Mutating a nanobody against a bacterial DNA-binding protein

The target was a DNA-binding protein from Gammaproteobacteria, or possibly one domain of it. Its site comprised an acidic N-terminal helix, the loop that follows, and strands bearing several arginines. Every structure and outcome described here was computed, and none was measured.

Target sequence: MTTEEQLLDRYGPLLSLTELSELLKRSPDGLRIALRSQTEFAQKWNAAKRKVGRRVYFRASDVAELIDEA

Starting nanobody: QVQLVESGGGLVQAGGSLRLSCAASGFTSSILDMRWYRQAPGKEREWVAAIGFSEDGIYYADSVKGRFTISRDNAKNTVYLQMNSLKPEDTAVYYCNVRIIDDPDEAGDYWGQGTQVTVSA

Computed backbone of the complex, before any changes:
């Protein structure tokens, strides 16, 4: 099962910030802070970000690519 | 409150077709995404297909690619799973899962009760 398939199975097409924090083994607040930084991490992961309504999500396909490149 | 009703299951011979429906109600916003899962007796639940919001795409598990088609009707808040070329291995209870845009309950995964699909050899 590919990384993308595992993410689609567990979370769906979009991961919430809380779900991404679980995946990356960070606290939600820690992840929020890291994403606001001017680092390579923030640049790469913000590119996967998608706002729907009032909430921020991360595309499972982009998350899978980022995990597989690391 | 949010309710999901699955329908369209049944008994069919191998090679046959069924169309599952999952109708969602009890909310004022729109569907974020919809997913189908299945669980056969004695096995873990497995993901089958997903359809995202707008440009977020349509996805299938390898075991169903080319045979199953997921679609959604936003006006009816309903997701469909067209299942063609059915195999005995597709026998399972099929569950829909729905997430809702700006759901006040942030943990807002909603699950249907399931519909049985049985494919005879």
């Amino acid at each position: 099962m590919t990384t993308e398939e595992q993410l689609l199975d567990r979370y769906g097409p979009l991961l919430s910030l809380t779900e991404l924090s679980e995946l990356l083994k960070r606290s939600p607040d820690g992840l929020r802070i890291a994403l606001r930084s001017q680092t390579e991490f923030a640049q790469k992961w913000n590119a996967a970000k998608r706002k729907v309504g009032r909430r921020v999500y991360f595309r499972a396909s982009d998350v899978a690519e980022l995990i597989d490149e690391a | 409150q949010v309710q999901l009703v699955e329908s369209g299951g049944g008994l069919v011979q191998a090679g046959g077709s069924l169309r599952l429906s999952c109708a969602a109600s009890g909310f004022t916003s729109s569907i974020l995404d919809m997913r189908w899962y299945r669980q056969a007796p004695g096995k873990e639940r497995e993901w089958v297909a997903a359809i995202g919001f707008s440009e977020d795409g349509i996805y299938y598990a390898d075991s169903v690619k080319g045979r199953f088609t997921i679609s959604r009707d936003n006006a009816k808040n309903t997701v469909y799973l067209q299942m063609n070329s059915l195999k005995p291995e597709d026998t399972a209870v099929y569950y829909c899962n729905v997430r809702i845009i700006d759901d006040p309950d942030e943990a807002g995964d909603y699950w249907g009760q399931g519909t049985q699909v049985t494919v005879s050899a």

Residues are numbered sequentially along each chain, with no antibody numbering scheme, and belong to the nanobody unless assigned to the target. In the starting model, framework residues met the target's first helix, CDR1 and CDR2 covered target Pro13 and Leu14, and CDR3 reached target Val52 through Arg55. Each round was compared with the baseline, the best design up to that point.

1. Gly57 to Asp, in CDR2, raised predicted affinity. Glycine had made no lasting contact, whereas aspartate formed a salt bridge with target Arg59. Tyr59 also gained contact with target Glu4 and Ser61, although Asp56 let go of target Leu14 and Arg50. Placing an acid beside this basic strand probably outweighed those losses, and Asp57 entered the baseline.

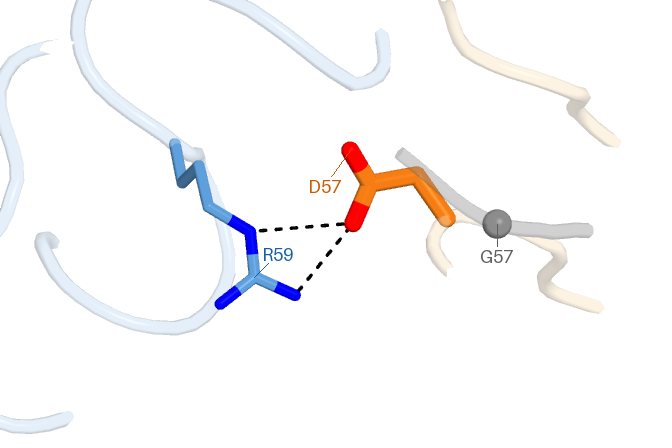
Gly57 to Asp beside target Arg59, with the old side chain in gray, the new in orange and target residues in blue. Each close-up shows one of several predicted models, with close polar atoms joined by dashes; some don't hold up in repeat predictions, and the text doesn't count them.

2. Leu32 to Lys in CDR1, together with Asp57 to Met, sharply lowered predicted affinity. Lysine hydrogen-bonded to the backbone of target Leu14 but gave up leucine's contact with target Val52. Methionine rested against target Leu14 and Arg59 without the salt bridge. Either a charge on a nonpolar patch or the lost ion pair could have been responsible, and neither mutation was kept.

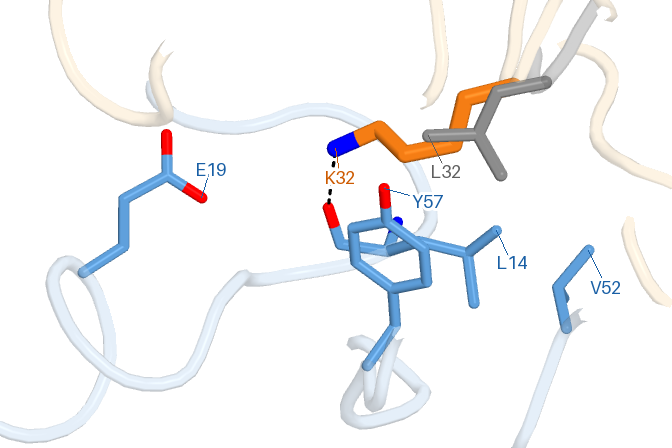
Leu32 to Lys, with target Leu14, Glu19, Val52 and Tyr57.

3. Ile51 to Pro, in CDR2, was strongly disfavored by the calculation. Isoleucine had only grazed target Pro13, yet the variant could not be placed reliably on the target. Proline restricts the backbone and lacks an amide hydrogen, so it may have distorted the strand supporting CDR2. Ile51 stayed.

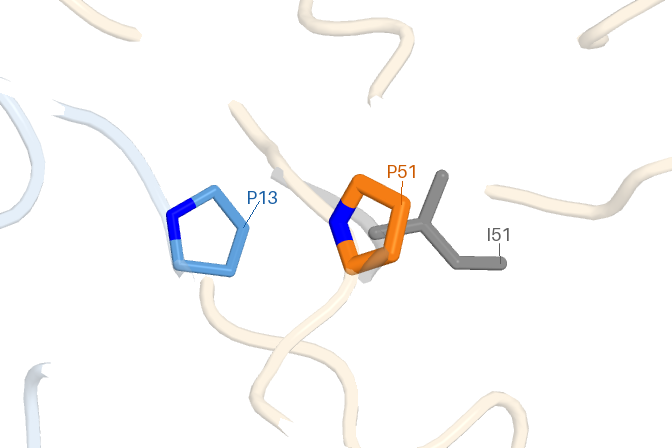
Ile51 to Pro near target Pro13, with the variant superimposed on the earlier pose.

4. Leu32 to Tyr scored far below the baseline. Leucine had nestled among target Leu14, Val52 and Tyr57, while tyrosine held none of them steadily, and Ile101 also lost target Val52. Taken with round 2, this suggested a patch suited to a compact aliphatic side chain. Leucine was retained.

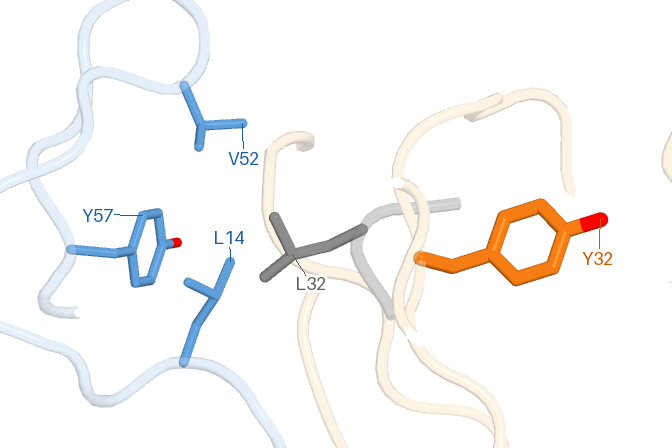
Leu32 to Tyr, with target Leu14, Val52 and Tyr57.

5. Asp102 to Gly, in CDR3, was predicted to impair binding. Aspartate had lain against target Gly53 and Arg54, engaging the latter through both a salt bridge and a hydrogen bond to its backbone. Glycine offered only a backbone hydrogen bond to target Arg55, while Asp103 lost its own to that residue. The missing carboxylate was the likely cost, and the baseline stood.

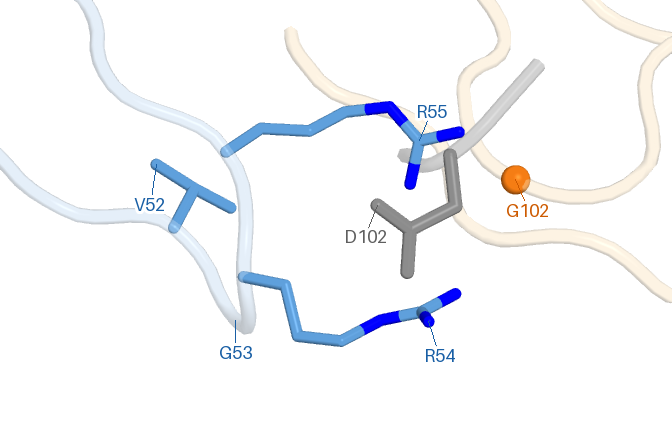
Asp102 to Gly, with target Val52, Gly53, Arg54 and Arg55.

6. Ile101 to Met, in CDR3, left predicted affinity about the same. Methionine preserved the contact with target Val52 and extended to target Gly53. The extra reach apparently added little, so isoleucine remained.

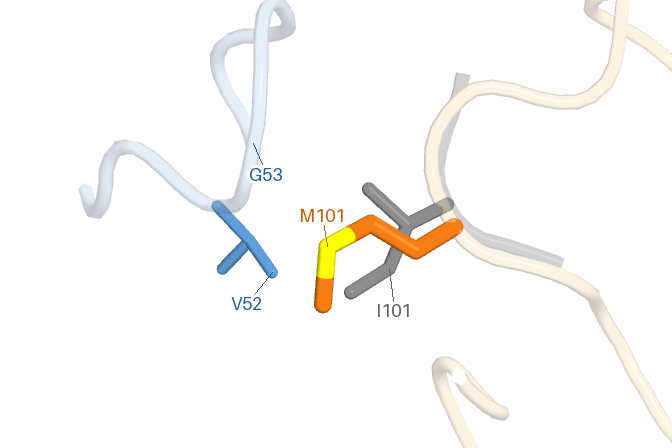
Ile101 to Met beside target Val52 and Gly53.

7. With Asp102 to Tyr, computed binding went down steeply. Tyrosine found no stable partner, forfeiting aspartate's interactions with target Gly53 and Arg54. Since both a tiny and a bulky neutral residue had now scored lower, the position seemed to need a short acid. Asp102 was kept.

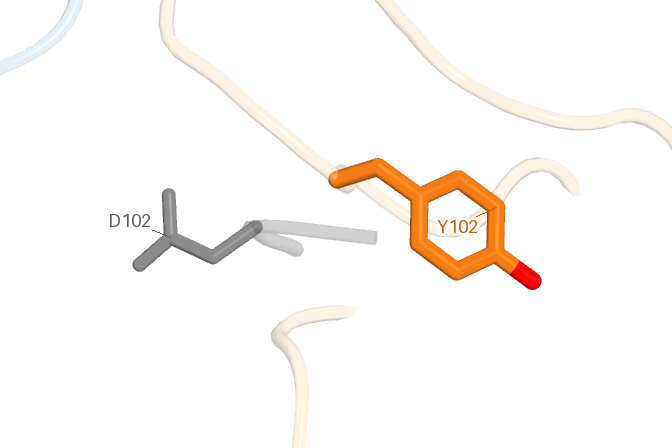
Asp102 to Tyr, with the earlier nanobody superimposed on the variant's pose.

8. Arg99 to Leu, in CDR3, caused a large fall in predicted affinity. Arginine had formed a salt bridge with target Glu19 and hydrogen bonds to the backbone of target Tyr11 and Leu14. Leucine's side chain can do neither, which plausibly explained why no dependable complex emerged. The mutation was discarded.

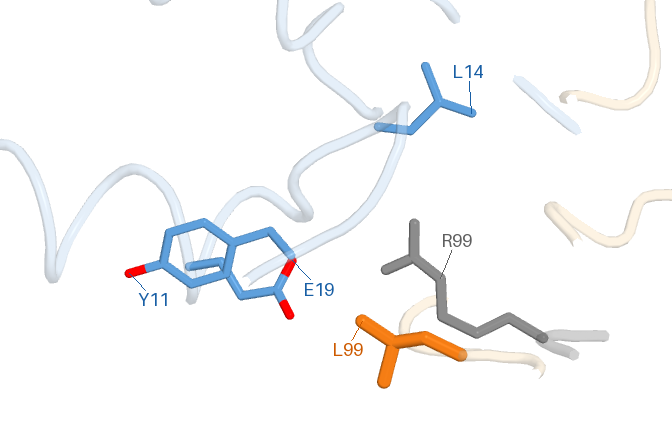
Arg99 to Leu near target Tyr11, Leu14 and Glu19, with the variant superimposed on the earlier pose.

9. Ile101 to Val and Glu106 to Tyr, both in CDR3, together scored level with the baseline. Valine still met target Val52, whereas tyrosine lost glutamate's contact with target Arg55. Position 101 thus appeared tolerant of different nonpolar residues, and the Glu106 contact looked dispensable, unless the two effects canceled. Neither was adopted.

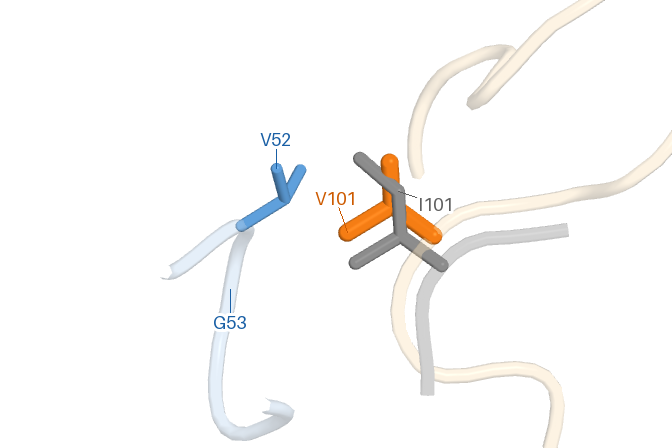
Ile101 to Val beside target Val52 and Gly53.

10. Asp33 to Tyr, in CDR1, was favored by the calculation. Aspartate had touched only target Pro13. Tyrosine spread across target Gly12, Pro13 and Leu14 and hydrogen-bonded to the backbone of target Tyr11. Arg35 gained a hydrogen bond to the backbone of target Leu8, while Arg99 lost its bond to target Leu14. A ring with a polar tip probably matched this loop's nonpolar surface and exposed backbone, and Tyr33 joined the baseline.

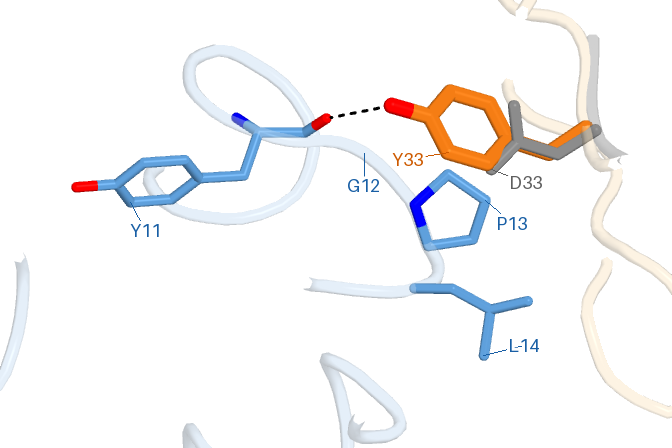
Asp33 to Tyr, with target Tyr11, Gly12, Pro13 and Leu14.

11. Ser30 to Thr in CDR1, combined with Asp105 to Gly in CDR3, lowered predicted affinity. Neither original residue had a steady contact; threonine merely brushed target Val52, and glycine engaged nothing. Elsewhere, Tyr33 lost target Leu14, and Asp102 lost target Gly53 and its hydrogen bond to the backbone of target Arg54. The harm may therefore have been indirect. Both mutations were dropped.

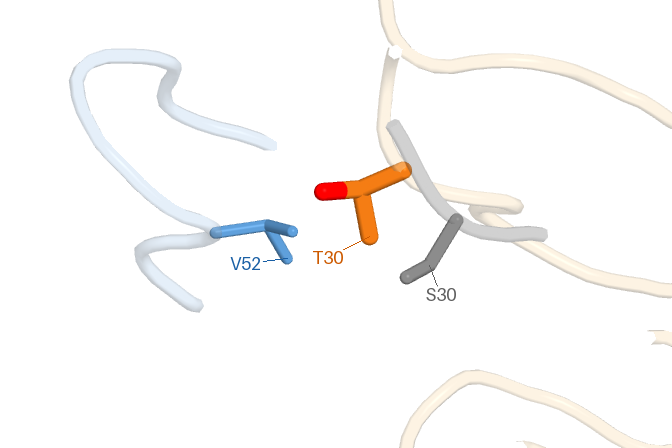
Ser30 to Thr near target Val52.

12. Pro104 to Ala, in CDR3, was predicted to impair binding severely. Proline had only skimmed target Arg55 and alanine made no lasting contact, too small a difference to explain the result. Leu32, Tyr33 and Arg35, however, lost contact with target Val52, Leu14 and Pro13, respectively. Proline's rigidity may have shaped CDR3 and so helped seat the whole nanobody. It stayed in place.

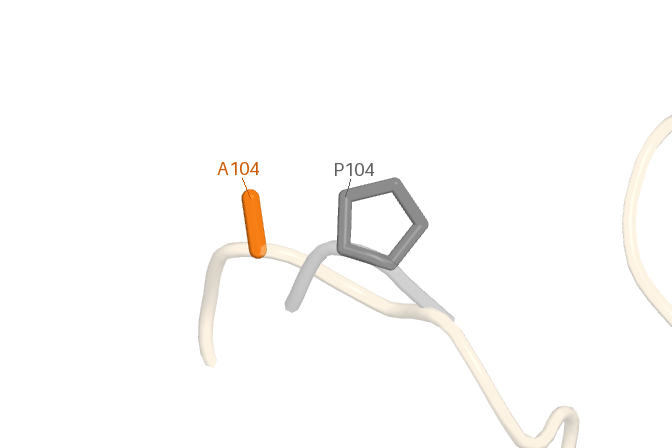
Close-up of Pro104 to Ala.

13. Glu55 to Asp, in CDR2, made no appreciable difference to computed binding. Glutamate had paired with target Arg59 in the starting model, but in this baseline it had no steady partner, and neither did aspartate. Shortening an unengaged acid presumably changed little, and Glu55 remained.

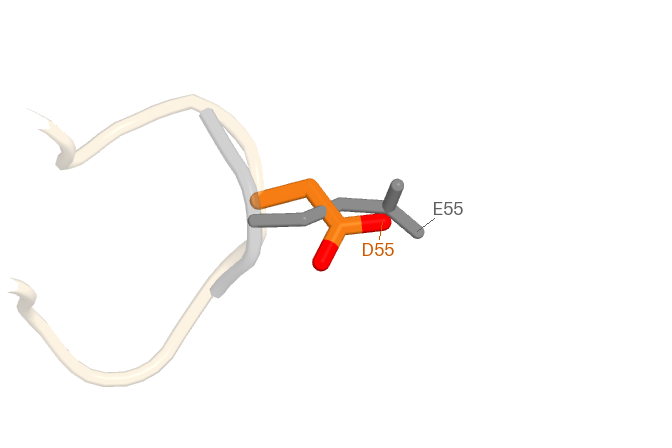
Close-up of Glu55 to Asp.

14. Tyr33 to Ile with Asp102 to Thr scored far below the baseline. The variant had no trustworthy placement on the target. The pair removed both the ring covering the target loop and the charge facing target Arg54. Earlier rounds had supported each of those features, so the fall could not be assigned to one mutation, and both were rejected.

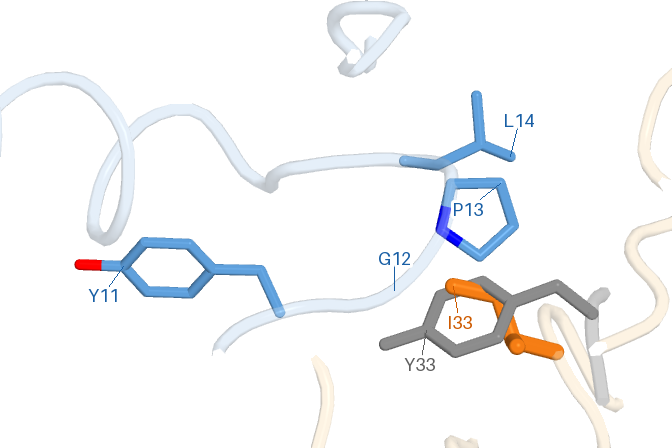
Tyr33 to Ile, with target Tyr11, Gly12, Pro13 and Leu14.

15. Gly52 to Asp and Ser54 to Val, both in CDR2, were together predicted to improve binding. Glycine had scarcely reached target Pro13, and serine had held no contact. Aspartate now lay against target Pro13 and Leu14, valine met target Leu14 and Val52, and Glu55 gained a salt bridge with target Arg50. Leu32 and Phe53 lost target Val52, and Trp47 lost target Glu5. Fuller coverage around target Leu14 may have driven the gain, though the two contributions were not separated. Both entered the baseline.

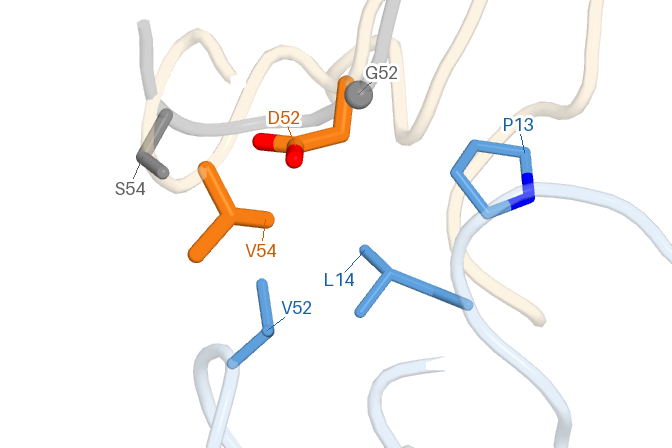
Gly52 to Asp and Ser54 to Val, with target Pro13, Leu14 and Val52.

16. Asp105 to Gly, on its own, left predicted affinity essentially unchanged. Neither residue made a steady contact with the target. This hinted that Thr30, or the combination, had caused the fall in round 11, although the baseline had since changed. Asp105 was retained.

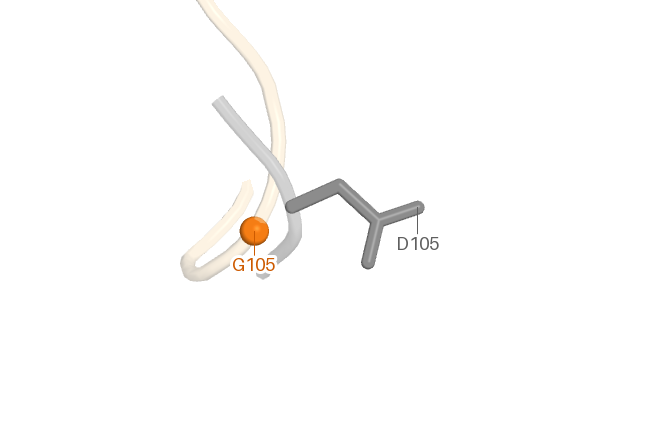
Close-up of Asp105 to Gly.

The best design came from round 15 and carried Asp33 to Tyr, Gly52 to Asp, Ser54 to Val and Gly57 to Asp. It scored far above the starting nanobody, and its interface was predicted with confidence.

Final nanobody: QVQLVESGGGLVQAGGSLRLSCAASGFTSSILYMRWYRQAPGKEREWVAAIDFVEDDIYYADSVKGRFTISRDNAKNTVYLQMNSLKPEDTAVYYCNVRIIDDPDEAGDYWGQGTQVTVSA

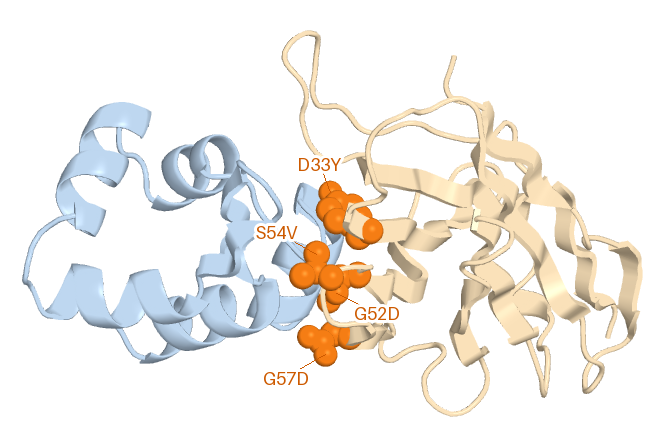
The final complex, with the target in pale blue, the nanobody in pale orange and the side chains that differ from the start as orange spheres.

The predictions favored close coverage of the target's Gly12 to Leu14 loop and the neighboring Val52 and Tyr57. This came from a hydrogen-bonding aromatic at nanobody position 33, a compact aliphatic residue at 32, the Asp52 and Val54 pair, and a nonpolar residue at 101. Arg35, Tyr37, Trp47 and Tyr59 met the target's first helix in the model, but were never mutated.

Around that center, the calculations favored complementary charges: an acid at 57 for target Arg59, supported by Glu55, and arginine at 99 for target Glu19. Aspartate at 102 also outscored its replacements, although its salt bridge to target Arg54 was not among the final model's contacts. The changes to avoid, by these predictions, were neutralizing positions 57, 99 or 102, placing a bulky ring or possibly a positive charge at 32, introducing proline at 51, and removing it at 104.